Student: A phenylalanine on a loop stands out at this site. The target is G/U mismatch-specific uracil-DNA glycosylase from Undibacterium pigrum: MGPDSTCNPETWPNIHPMKAPPSTMISSPALLQGFPPVVNAETHTLILGSFPGVASLDAAQYYAYKQNQFWRLVSASLGTDLVVLDYEQRLRGLLAHGIGLWDVFHSCVRTGSLDSAIREGKLNDFSMLQACHPKLRKLCFNGQTAGKMAAYFQEQGYLTAILPSSSPAYAMRSFEEKLQVWQSELQPQ

The starting minibinder, our first template, is: MSLEENLDILLEKMAKADEEMITEYEKIGGDKEKAQKLYEKYEKIFAKHINEFLKASGLEKYIV

Predicted starting complex, target first:
């Protein structure tokens, strides 16, 4: 039985280079909405941050701060050097390995679904996400901040894991110690 | 306030704190102990902003 035709990928934001927002203000609603999810029908694991950082907002790209270890960690985890690629090719490389990207709080606002689900006792956009992406079973939270919402997603039926933060300031674990966890958690289910 | 307005406030505070953290991180010059202390300082700041958002939005049961 095939996926529901209402789950057309064209209704989700595409992975295209975005124009950088103006660098002068961060109070604009357009600048604060976060980024669209990076997902497709083959995605089995979604990596969730809590919010886009300033460098990412300025560049309109996930994990744009050059000292963030994200791209090095996923590259080593997947055995594919994404660091040498431009951003669009990085996203295609992630998707080719069944890995998607999003942020926790953007998903709440984009759909209103968290608030609606709580008020009405109904499923939220993560039910629609599951319906459109039937292989997606696992959410990996990049750091403890994003991981604060893990219980909410466990209640929705996802497998969850908290990854040691890709922030270079998170120095409690070495790159290699972070990699052991990232590599283990990013494997297909 | 609406959930959208509360989220706009949260994201603005998080972006400002992120910019401050990056500025301080770049002054540290590779000292891992100082970097870890900075990380822990800003994790508390981020957690505070998230908890304020959750409370304002009627989502208190997710405060950890």
């Amino acid at each position: 039985m095939g996926p529901d035709s209402t789950c057309n990928p064209e209704t989700w934001p595409n992975i295209h280079p975005m124009k950088a927002p103006p660098s002068t203000m961060i109070s604009s609603p357009a600048l604060l909405q976060g980024f669209p999810p990076v997902v497709n029908a083959e995605t089995h694991t979604l990596i969730l941050g809590s919010f886009p950082g300033v460098a990412s907002l300025d560049a309109a790209q996930y994990y744009a701060y050059k000292q963030n270890q994200f791209w090095r960690l996923v590259s080593a985890s997947l055995g594919t050097d994404l660091v040498v690629l431009d951003y669009e090719q990085r996203l295609r490389g992630l998707l080719a390995h069944g890995i998607g990207l999003w942020d926790v709080f953007h998903s709440c606002v984009r759909t209103g679904s968290l608030d609606s689900a709580i008020r009405e006792g109904k499923l939220n956009d993560f039910s629609m996400l599951q319906a459109c992406h039937p292989k997606l079973r696992k959410l990996c939270f990049n750091g403890q901040t994003a991981g604060k919402m893990a219980a909410y997603f466990q209640e929705q039926g996802y497998l969850t894991a908290i990854l040691p933060s890709s922030s270079p300031a998170y120095a409690m674990r070495s790159f290699e110690e972070k990699l052991q966890v990232w590599q283990s958690e990013l494997q297909p289910q | 306030m609406s959930l959208e307005e509360n989220l706009d406030i949260l994201l603005e505070k998080m972006a400002k704190a992120d910019e401050e953290m990056i500025t301080e991180y770049e002054k540290i010059g590779g000292d891992k102990e100082k970097a870890q202390k900075l990380y822990e300082k800003y994790e508390k700041i981020f957690a505070k902003h998230i908890n304020e958002f959750l409370k304002a939005s009627g989502l208190e049961k997710y405060i950890v």

Tutor: That is the target's F105, facing both binder helices. Every structure and binding outcome here is computed, not measured. Each step alters the template, the best design so far, and swaps made together share the result.

Student: Does L11F+A15G+L54Y enhance affinity, reduce it or leave it alone?

Tutor: It is predicted to reduce it greatly. In helix 1, F11 keeps the target's L32 and adds Q33, F51 and P52, while Y54 in helix 2 reaches target F105. Those gains don't explain the loss, though glycine may destabilise helix 1.

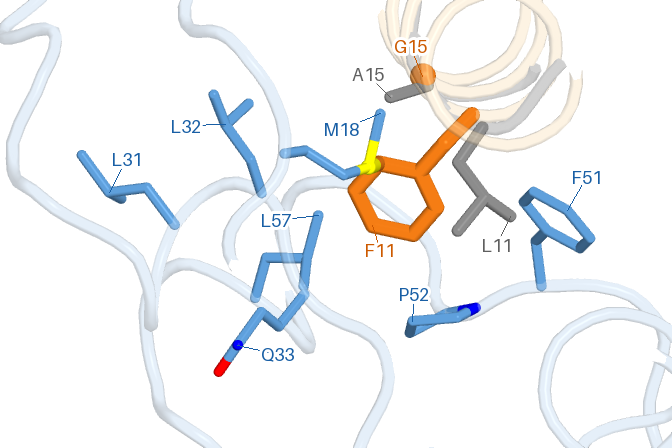
L11F+A15G near target L32, F51 and P52, with old side chains gray, new ones orange and target residues blue. These views use one predicted model apiece and draw its polar contacts as dashes; the text follows the consensus of the predictions, so the two can differ.

Student: Which way does D18F+F46T+L59I shift affinity?

Tutor: Far downward, by prediction. Phenylalanine cannot keep D18's hydrogen bond to the target's V54 backbone. T46 trades packing on target F51 for a bond to T145, and I59, in the binder's tail, loses target L114 and I118.

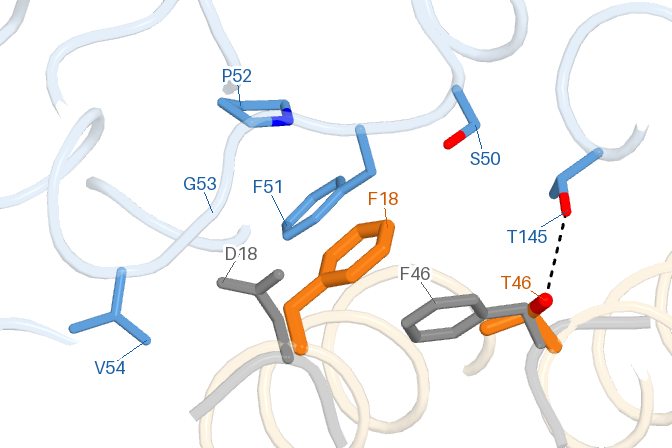
D18F+F46T near target F51, V54 and T145.

Student: If built, would D18M+Y39R+L54F beat the template?

Tutor: Probably not; it should fall far short. No reliable pose emerges, so its contacts are unknown. It gives up D18's bond and the ring of Y39, in helix 2, that lay against target S165, S167, A169 and Y170.

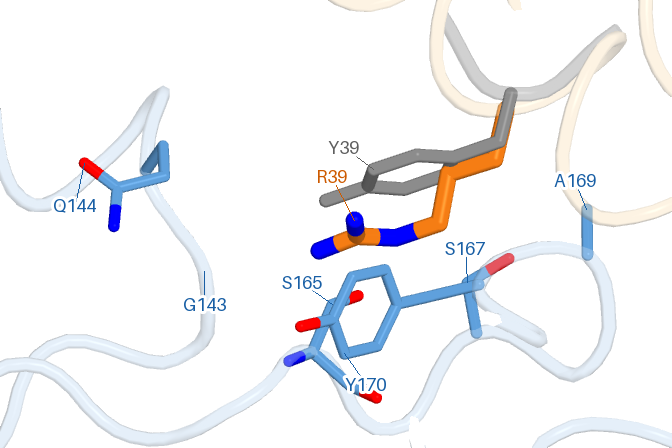
Y39R, laid onto the template's pose, near target S165, S167 and Y170.

Student: How would you categorise Y25M+Y42F+Y62F?

Tutor: As strongly affinity-reducing in the model. M25 still meets target P168 and A169, but the binder's neighbouring E26 loses target Y65. F62 exchanges target M149 for L123, and position 42 stays out of contact.

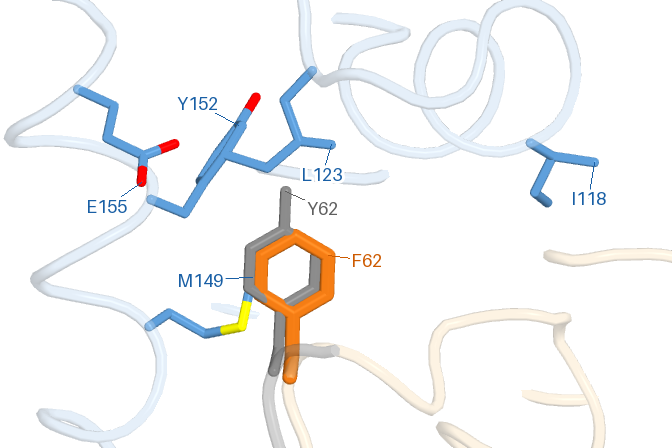
Y62F near target L123, M149 and Y152.

Student: Predict the direction for I22L+F46M+V64N.

Tutor: Upward; predicted affinity rises, making this the template. L22 keeps target Y65, and flexible M46 lies against T145 instead of F51. At the binder's tip, N64 replaces valine's packing with hydrogen bonds to target K148, plausibly a better match for lysine.

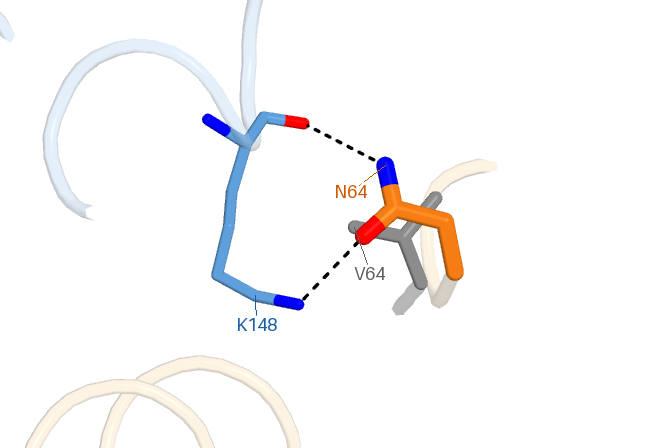
V64N beside target K148.

Student: Would E4I+L7T+E12K outbind the template?

Tutor: Probably not; they are predicted about even, so the template stays. Early in helix 1, T7 loses target F105, while I4 finds E120 and G121 and K12 bonds to the A30 backbone. Gains may offset the loss.

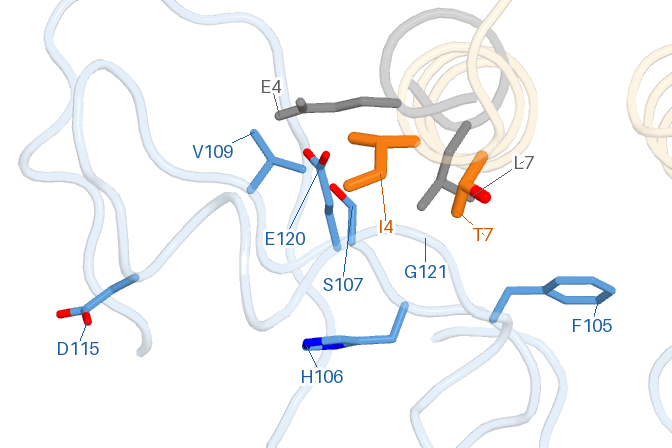
E4I+L7T near target F105, E120 and G121.

Student: Which category fits L3I+L11I+L59M?

Tutor: Affinity-enhancing, by prediction, and it becomes the template. Branched I11 keeps target F51 and exchanges F105 for L32, H106 and S107. M59 settles against target Y152, where leucine only grazed G121 and L123. Methionine often suits aromatic neighbours. Position 3 stays clear of the target.

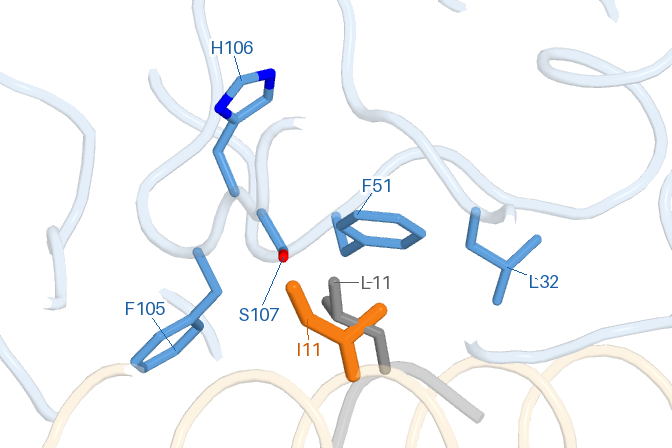
L11I among target L32, F51, H106 and S107.

Student: Where does D18E+M21F+Y25F move affinity?

Tutor: Downward; it likely drops. E18 preserves the bond to target V54, and F21 gains A169. But F25, lacking a hydroxyl, loses the bond to target Q67 and the packing on Y65, which may outweigh that gain.

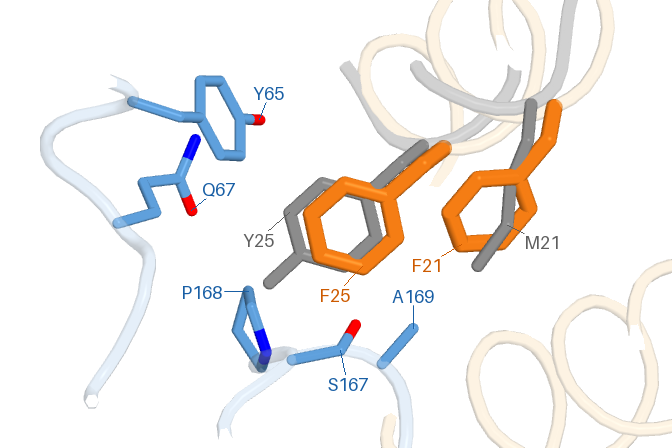
M21F+Y25F near target Y65, Q67 and A169.

Student: Would M21Y+I28V+A56E bind better than the template?

Tutor: Probably not; the prediction is far worse. Y21 bonds to target S167, which methionine only brushed, and positions 28 and 56 touch nothing steadily. Binder D18 loses target G53 and I11 loses S107, so perhaps the ring nudges helix 1 aside.

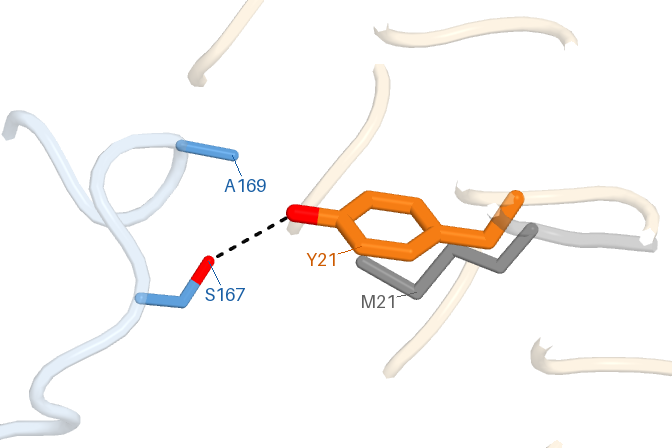
M21Y beside target S167 and A169.

Student: Categorise E4Q+L22F+Y39L.

Tutor: Heavily affinity-reducing, as modelled. Position 4 still grazes target R119, and F22 keeps Y65. L39 holds target A169 and Y170 but loses S165 and S167, suggesting leucine is too short to span that loop.

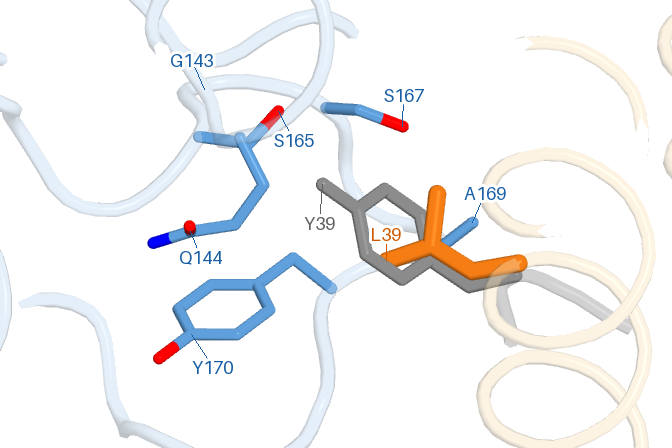
Y39L near target S165, S167, A169 and Y170.

Student: Does E4Y+E43D+Y62R push affinity up or down?

Tutor: Sharply down, in the prediction, with no trustworthy pose to inspect. In the template, E43 rests on target Q144, and Y62 lies against A151 and Y152 while bonding to E155. Arginine might pair with that glutamate, but nothing here supports it.

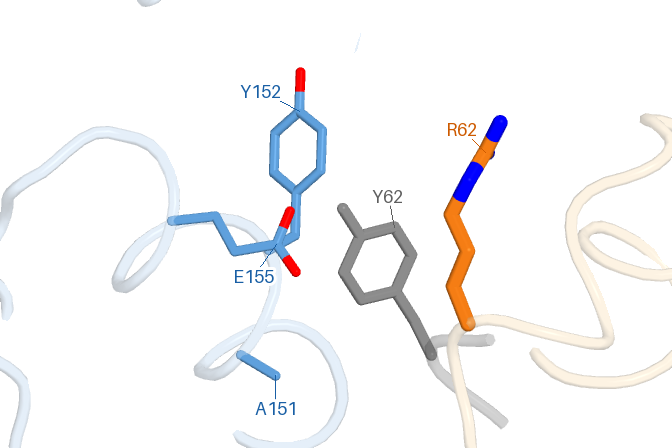
Y62R, laid onto the template's pose, near target A151, Y152 and E155.

Student: Could Y25L+Q36I+Y39Q outdo the template?

Tutor: It is expected to fall far short, and the pose shifts. L25 retains only target A169. Isoleucine cannot make Q36's bonds to the target's A171 and M172 backbone. Q39 takes those over but abandons S165, S167 and A169.

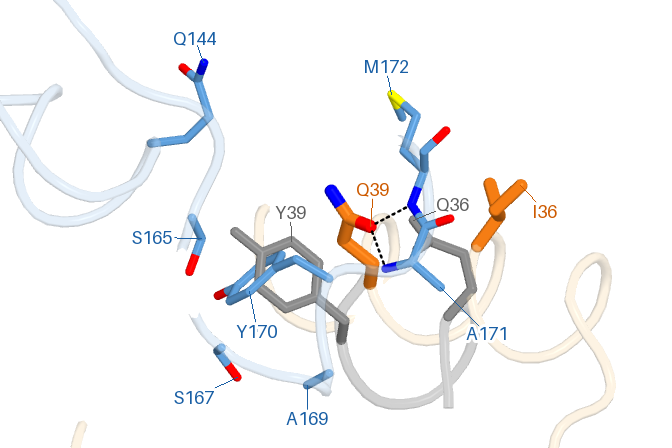
Q36I+Y39Q near target Y170, A171 and M172.

Student: How do you class D18W+Q36M+F53L?

Tutor: Strongly affinity-reducing, by computation, again with a shifted pose. Bulky W18 leaves target V54 for S167, M36 touches A171 and M172 without bonding, and L53 trades L123 for K122. Losing polar anchors may let the binder slide.

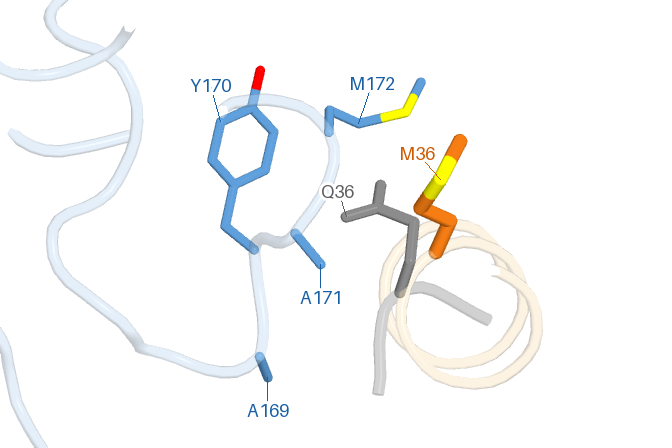
Q36M beside target A171 and M172.

Student: Which direction for L7F+Y25F+F53H?

Tutor: Steeply downward, as predicted. F7 keeps target F105, but F25 loses Y65 and Q67. The more polar H53 leaves target F105 and L123, a patch that probably prefers a hydrophobic partner.

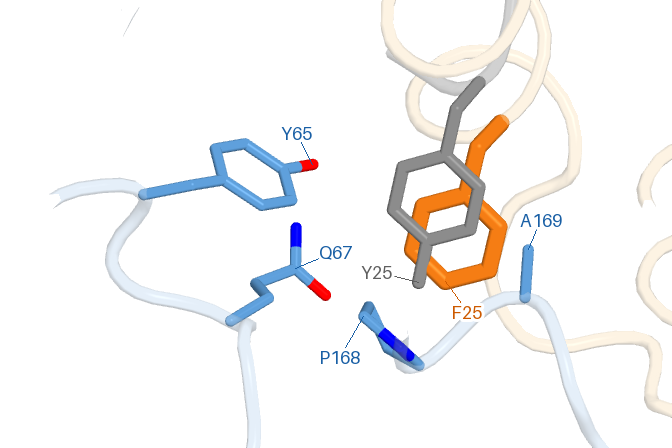
Y25F near target Y65, Q67 and P168.

Student: Would L7V+M14L+Y25F beat the template?

Tutor: Probably not; it is modelled as weaker. V7 keeps target F105, but L14 loses methionine's hold on F51 and F105. F25 again misses target Q67, and binder D18 loses its bond to V54.

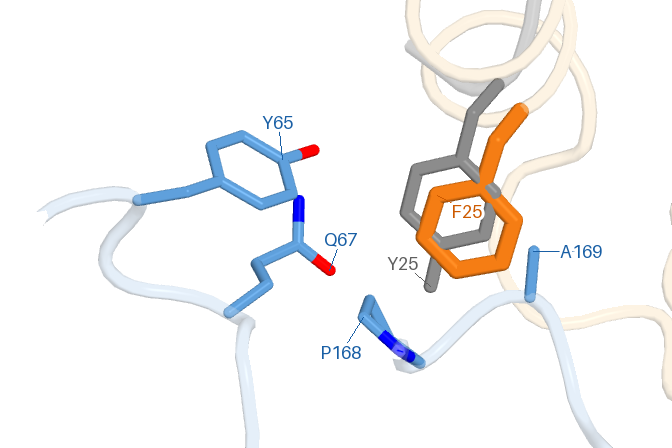
Y25F beside target Q67, P168 and A169.

Student: What category is L7S+E26K+I50V?

Tutor: Affinity-reducing, in the model. S7 exchanges target F105 for a bond to the H106 backbone. K26 loses glutamate's bond to target Y65, as lysine cannot accept from its hydroxyl, and smaller V50 loses T145.

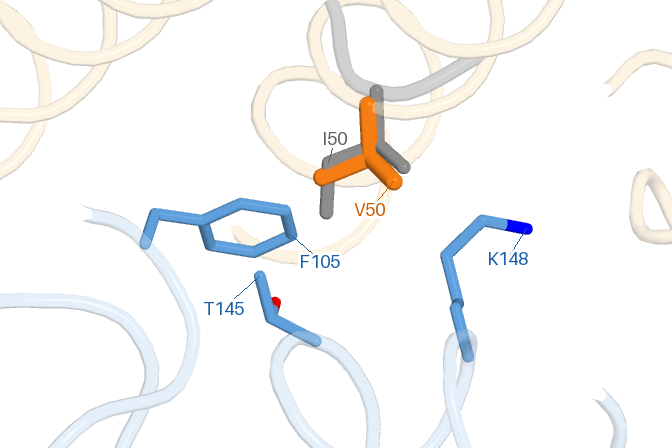
I50V near target F105, T145 and K148.

Student: And the direction for L7I+L22V+Y39M?

Tutor: Predicted affinity falls a long way. I7 moves from target F105 to V109, shorter V22 misses Y65, and M39 loses S165. Binder Y25 also slips off Y65.

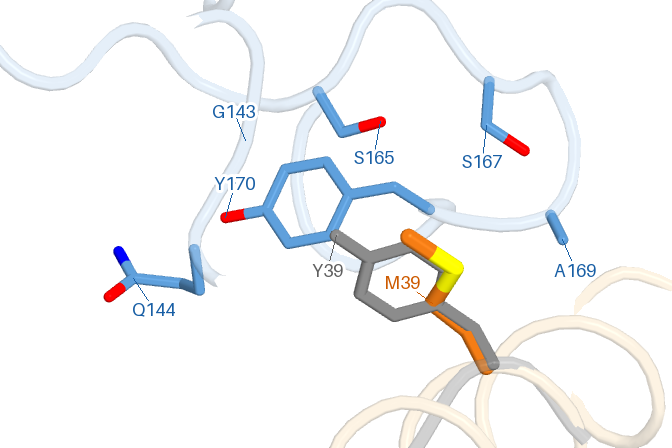
Y39M near target S165, S167 and Y170.

Student: Which design comes out best?

Tutor: The one carrying I22L+F46M+V64N and L3I+L11I+L59M, predicted to bind better than the start, with a confidently modelled interface: MSIEENLDILIEKMAKADEEMLTEYEKIGGDKEKAQKLYEKYEKIMAKHINEFLKASGMEKYIN

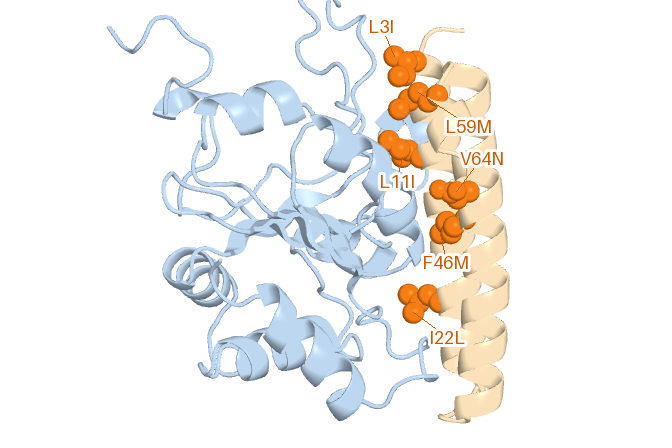
The final complex, target pale blue and binder pale orange, with side chains changed from the start as orange spheres.

Student: So what does this target want?

Tutor: With no swap tested alone, these are patterns. The predictions favor hydrophobic binder residues around the target's F51 and F105: L10, I11, M14, I50 and F53. They favor polar anchors too: D18 to the target's V54 backbone, E26 to Y65, and Q36 to the A171 and M172 backbone.

Binder tyrosines suit three places: Y25 by target Q67, Y39 across the loop from S165 to Y170, and Y62 by Y152 and E155. Every variant replacing one fared worse. The favored design also sets L22 against target Y65, M46 against T145 and M59 against Y152.

The predictions argue against stripping those rings or anchors, and against aromatic bulk at binder positions 18 and 21, even where it makes a new contact.